User: The target is toxin RelE3 from Cytophagia: MQVVYLKRFSKDLDKITQPKDRKAIAEVIELVKQAEKIEELPGVKKLAGFDNAFRLRSGNYRIGVFMEGNIVQFARVAHRKDIYKMFP

The starting minibinder is: DENIEDFEDLVMHFSLMIEHPEKFNGMVDKKFRAGLKEAIKLLEKIIKSGKLDKVEKLVNDLKEVAGMYSPEFVKIIEKVFQ

Backbone model:
């Protein structure tokens, strides 16, 4: 599937400085590029009430995405311990 | 049952609605956005407590906050915990 990085995802990712964690998130992105359907994505869960919003897992990280056609738009990423800090 | 991840997933969901309201069929107006922020504050308390002894009560508290802002907000919460 095709990948797009939304502006807030890039900002979230900049706050994740540990090389191991950045590599794990990059591996999830690569899996999305190779995948043919949403069900192949790691830890995928559809967000309730919407057909186009999903959550992915990368270890203790959670990644929020939108799907439009064959394009996966990476929107947000955070560690589980920081997830409530994602809003301004 | 008491999977704290469900509450964390709600925070992710609400954060996406705040950041990209255009993705949600126009339901995220200023009042709804204020409700999302209040719901996230309650979710923070739930997640930090780590105590999920009374999930039904915590869900009802979330629905009460959401109901102050819109019926559609309540339906989102109901779908997560049904």

Where do they meet?

Expert: Binder helix 1 lies across a site combining basic target residues, including R55, R57 and R62, with hydrophobic ones such as F50, F66 and M86. The following loop and helices 2 and 4 add contacts. All structures and effects here are predictions, and real binding may differ.

User: Each mutant builds on the best binder so far, the parent sequence. Binder K23 contacts target F66, E68 and Q73, and I40 touches target F87. Evaluate K23I with I40M: predicted better, worse, or equivalent?

Expert: Far worse, as modelled. No reliable pose emerges, so contacts cannot show which mutation is responsible.

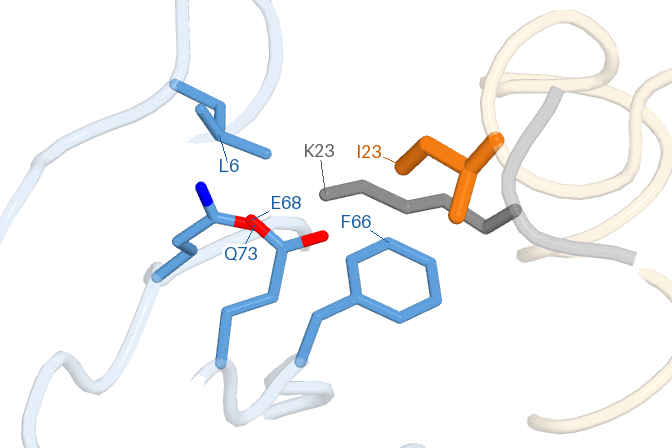
K23I overlaid on the parent pose near target F66, E68 and Q73, with the old side chain gray, the new orange and target residues blue. These views use one predicted model apiece and draw its polar contacts as dashes; the text counts only contacts that most of the models share.

User: S15, in binder helix 1, rests against target M86. Claim: the S15T mutant and the parent sequence are predicted to bind about equally. True or false?

Expert: False; the mutant is predicted to bind better and is carried forward. T15 touches target M86 and F87, and binder E19 gains a salt bridge to target R76. The added methyl probably improves hydrophobic packing.

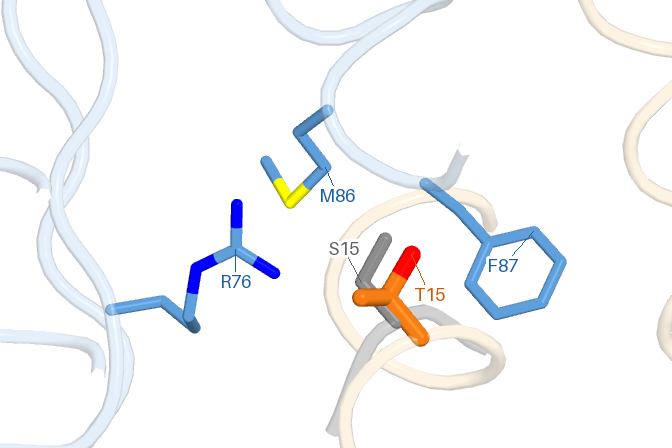
S15T beside target R76, M86 and F87.

User: Binder E19 pairs with target R8 and R76. With E19Q, is predicted binding tightened or loosened?

Expert: Greatly loosened, by the look of it, with no dependable pose. Glutamine is similar in size but neutral, suggesting that the charge matters.

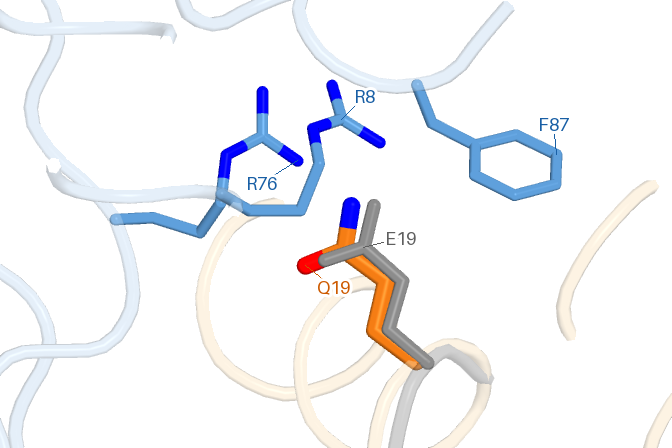
E19Q overlaid on the parent pose near target R8 and R76.

User: Binder K23 contacts target N52, F66, E68 and Q73; I40 meets target F87. Describe the predicted consequence of K23T with I40L.

Expert: Decline. It is steep, and the placement is too uncertain to explain it.

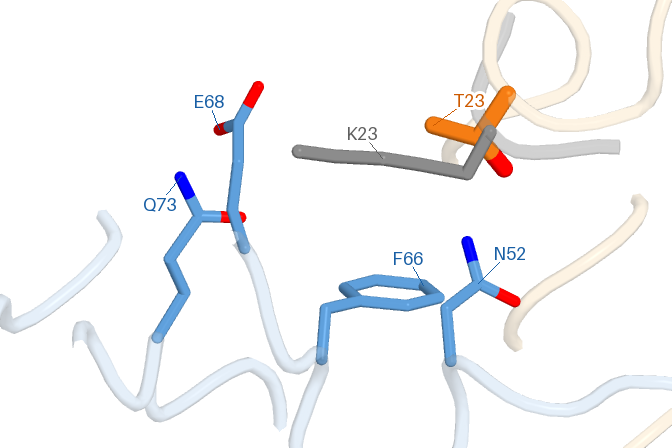
K23T overlaid on the parent pose near target F66, E68 and Q73.

User: Binder E8 contacts target R80 and I83, H13 target L47, A48 and F50, and F24 target F50 and F66. Up, down, or flat: how do E8I, H13N and F24L affect predicted binding?

Expert: Down. The pose shifts: I8 loses the salt bridge to target R80, N13 hydrogen-bonds to the target A48 backbone but leaves F50, and L24 leaves target F66. Any of these losses could contribute.

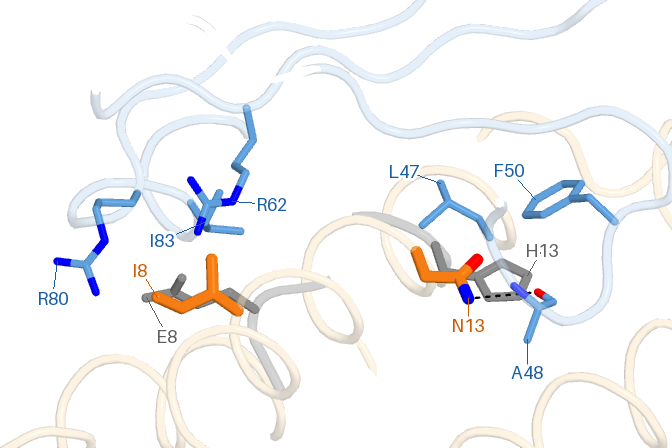
H13N and E8I with target A48, F50 and R80.

User: Binder D6 pairs with target K45, K37 touches target F87, and K79 grazes target A48 and G49. Does predicted binding survive D6E, K37R and K79Y intact?

Expert: No, it is expected to weaken sharply. Without a trustworthy pose, the cause stays open.

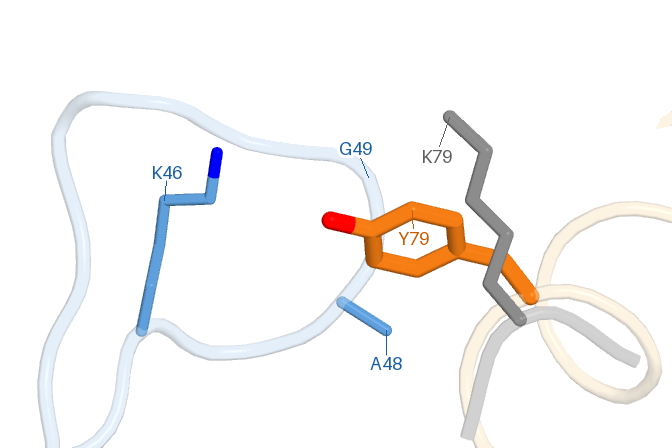
K79Y overlaid on the parent pose near target A48 and G49.

User: Binder E8 pairs with target R80, H20 touches target F66, and I47 target Y84. Evaluate E8K, H20R and I47V: better, worse, or equivalent?

Expert: A far worse binder, by prediction, with no settled pose. Lysine might repel target R80, though its effect is not isolated.

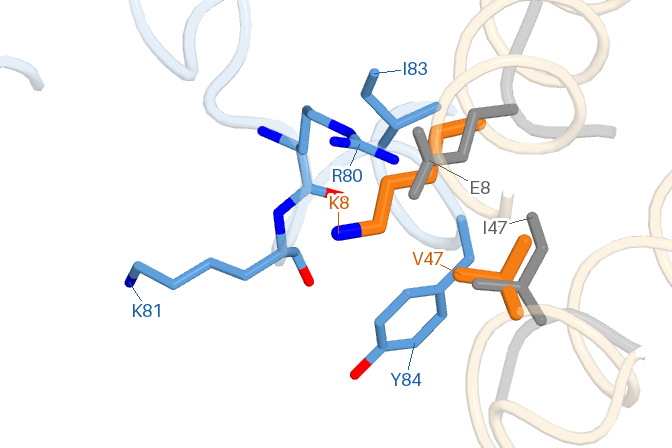
E8K and I47V overlaid on the parent pose near target R80 and Y84.

User: Binder E5 and E19 pair with target arginines, while M12 lies against target R62, I63, G64, R76 and M86. Claim: E5W, M12W and E19H leave binding about equal. True or false?

Expert: False; modelled binding is far worse. In a different pose, W12 reaches target L47, Y84 and F87, W5 rests on target R57, and H19 has no lasting contact. Lost salt bridges and added bulk are plausible causes.

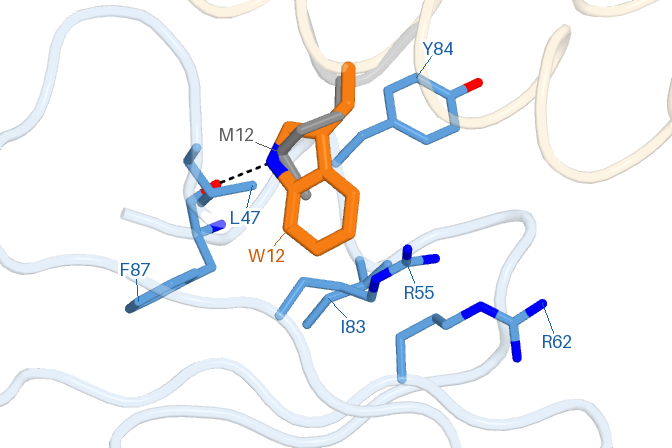
M12W near target L47, Y84 and F87, with the old binder overlaid on the new pose.

User: Binder D1 grazes target R80, T15 touches target M86 and F87, and M27 target F50. With D1Q, T15Q and M27F, is binding tightened or loosened?

Expert: Much loosened, by the look of the prediction. All three keep their partners, so the contacts do not explain it.

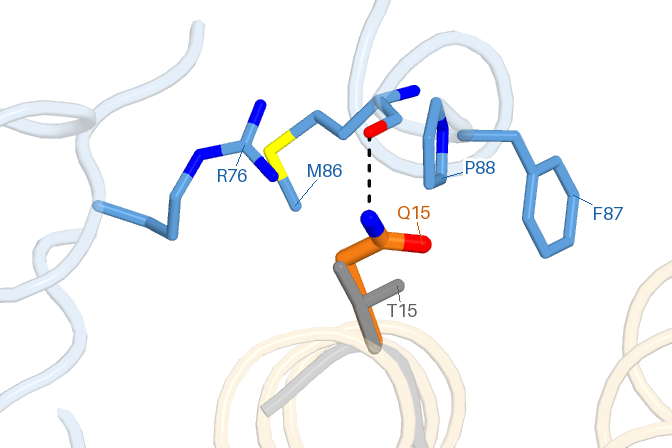
T15Q beside target M86 and F87.

User: Binder K23 contacts target N52, F66, E68 and Q73, and V80 brushes target A48. What is the predicted consequence of K23N with V80I?

Expert: Decline. The drop is large, and no credible pose is available to separate the two mutations.

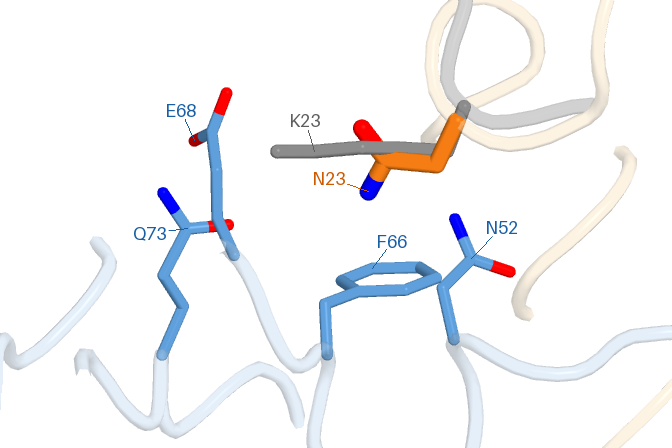
K23N overlaid on the parent pose near target F66, E68 and Q73.

User: Binder M12 sits on the target strand around I63, while F24 and I76 touch target F50. Up, down, or flat for M12Q, F24V and I76V?

Expert: Down, steeply, in the prediction, with the placement unresolved. A polar glutamine and smaller valines may erode hydrophobic packing.

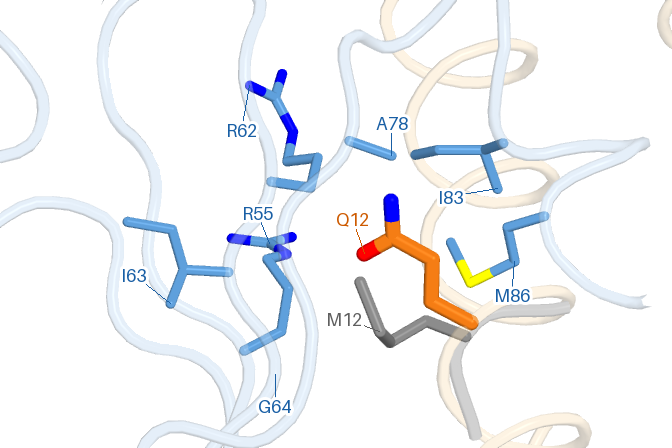
M12Q overlaid on the parent pose near target R62, I63 and G64.

User: Binder H13 touches target L47, A48 and F50, and K37, in helix 2, target F87. Does binding survive H13L with K37I intact?

Expert: Yes, and it is predicted to improve, so both join the parent sequence. L13 sits against target L47 and F50, and I37 against target F87. Nonpolar side chains plausibly suit these partners, but neither mutation earns the credit alone.

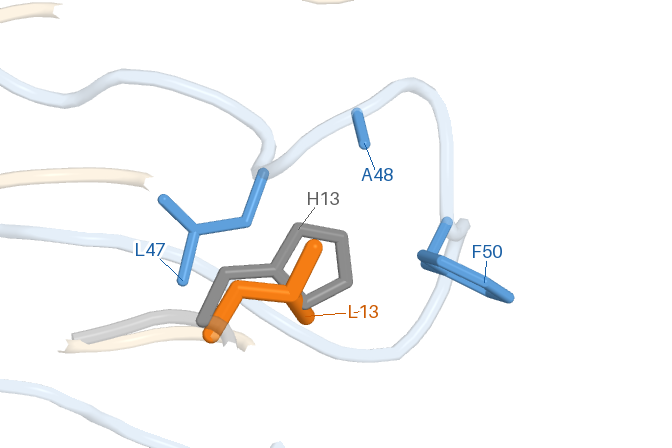
H13L beside target L47, A48 and F50.

User: I76, in binder helix 4, leans on target F50. Evaluate I76K: better, worse, or equivalent?

Expert: A worse binder, as computed. K76 still touches target F50 and adds A48, but a charge probably fits this nonpolar patch poorly.

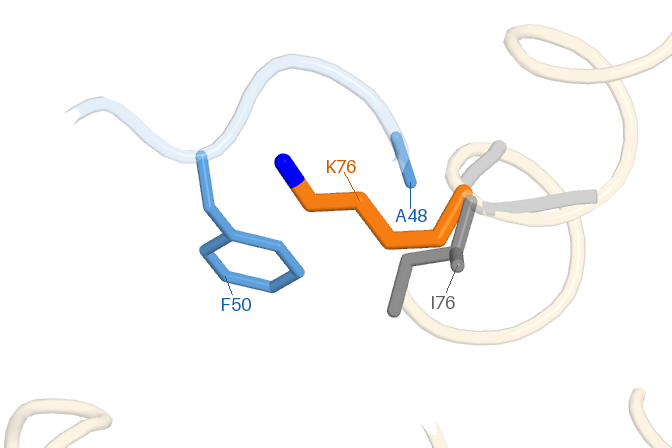
I76K beside target A48 and F50.

User: Binder E5 pairs with target R55, R57 and R62, and E8 with target R80; I40 touches target F87. Claim: E5D, E8K and I40V leave binding about equal. True or false?

Expert: False; expected binding is far worse. The shorter D5 misses target R55, K8 puts positive charge beside target R80, and V40 loses steady contact. Poorer charge matching and packing may both contribute.

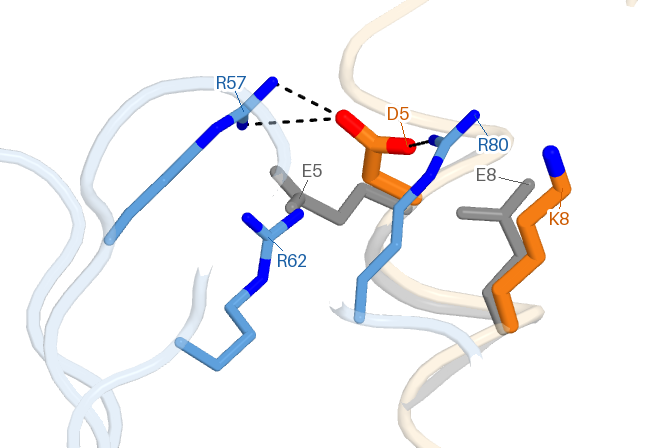
E5D and E8K near target R57, R62 and R80, with the old binder overlaid on the new pose.

User: Binder E5 bridges those three arginines, L13 touches target L47 and F50, and F24 target F50 and F66. With E5Y, L13W and F24V, is predicted binding tightened or loosened?

Expert: Loosened a great deal, it seems. W13 hydrogen-bonds to the target A48 backbone, but Y5 holds no steady partner and V24 loses target F66. The losses likely outweigh the gain.

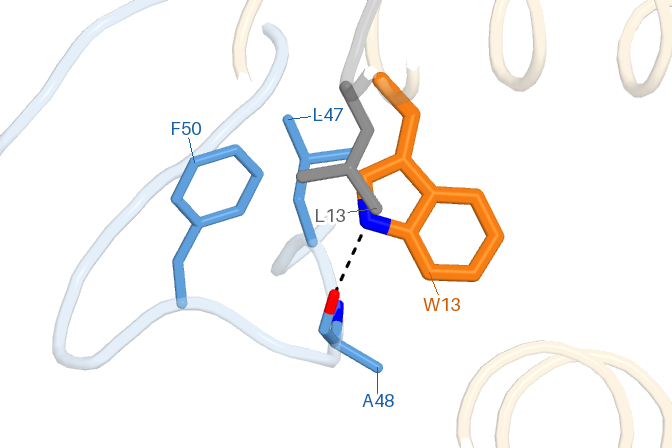
L13W beside target L47, A48 and F50.

User: In the binder's loop, K23 forms a salt bridge with target E68 and contacts N52, F66 and Q73. What is the predicted consequence of K23F?

Expert: None. F23 keeps the backbone hydrogen bond to target N52 and lies against F66 and Q73, perhaps offsetting the lost salt bridge. The parent sequence keeps K23.

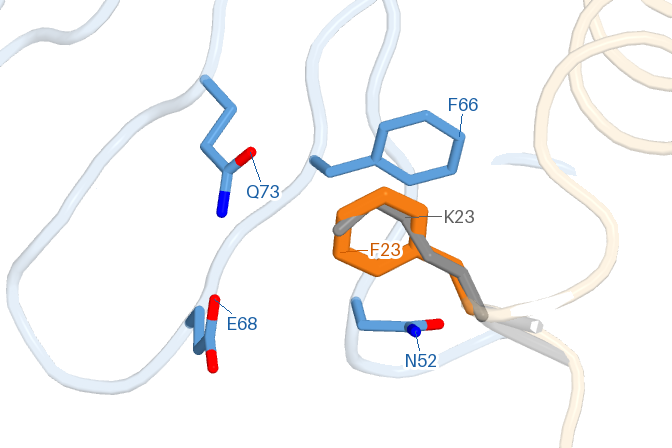
K23F beside target N52, F66, E68 and Q73.

User: Binder I18 and I37 touch target F87, and I47 target Y84. Up, down, or flat for I18V, I37K and I47L?

Expert: Flat, as modelled, so the parent sequence stands. Each keeps its partner and V18 adds target P88, suggesting that packing is largely preserved.

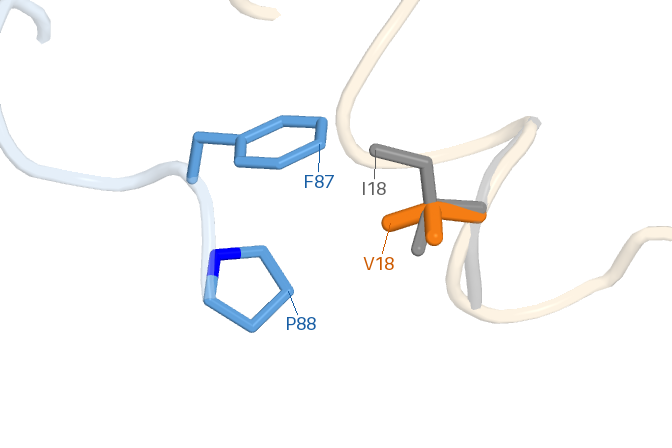
I18V beside target F87 and P88.

User: Binder D6 pairs with target K45, I40 touches target F87, and F73, in helix 4, has no stable target contact. Does binding survive D6K, I40Q and F73I intact?

Expert: Yes, and predicted binding improves; all three are kept. Q40 stays against target F87 and hydrogen-bonds to the Y84 backbone, K6 only grazes target K45, and I73 remains without a stable partner. The new bond may help compensate for the lost salt bridge, but no mutant isolates it.

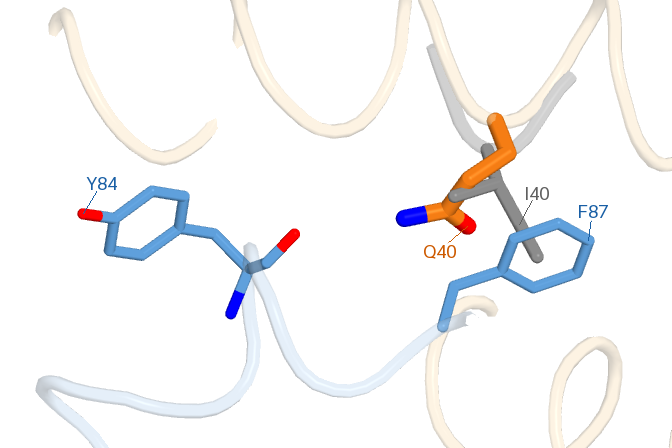
I40Q beside target Y84 and F87.

User: Binder D9 pairs with target K45 and R55, L36 brushes target F87, and K48 touches target Y84. Evaluate D9Y, L36M and K48G: better, worse, or equivalent?

Expert: Far worse, by prediction. Y9 trades salt bridges for hydrogen bonds to the target backbone at K46 and A48, M36 lacks steady contact, and G48 scarcely reaches target Y84. Lost charge pairing may hurt, as may glycine in a helix.

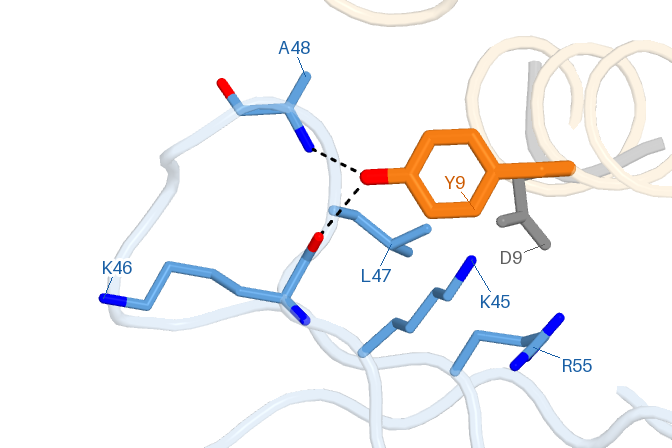
D9Y beside target K45, K46, A48 and R55.

User: Which design is best overall?

Expert: The one carrying D6K, H13L, S15T, K37I, I40Q and F73I, predicted to bind far better than the start: DENIEKFEDLVMLFTLMIEHPEKFNGMVDKKFRAGLIEAQKLLEKIIKSGKLDKVEKLVNDLKEVAGMYSPEIVKIIEKVFQ

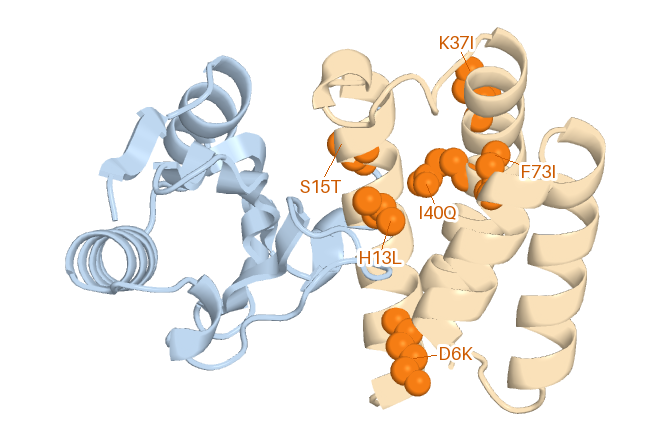
The final complex, with the target pale blue, the binder pale orange and side chains that differ from the start as orange spheres.

User: What does this target want from a binder?

Expert: The predictions favor acidic side chains along helix 1: binder E5, E8, D9 and E19 face the target's basic residues, with the clearest evidence for E19. Among them, they favor nonpolar M12 and L13, plus threonine at 15 against target M86 and F87.

Around that helix, binder F24, M27 and I76 cover target F50, while Q40 combines packing with a hydrogen bond to the target backbone. Binder position 23 accepts lysine or phenylalanine.

The predictions disfavor neutralizing binder E19 or placing lysine at 76. Less certainly, since those mutations come in groups, they also argue against removing the acids at 5, 8 and 9, making 12 bulky or polar, or shrinking F24.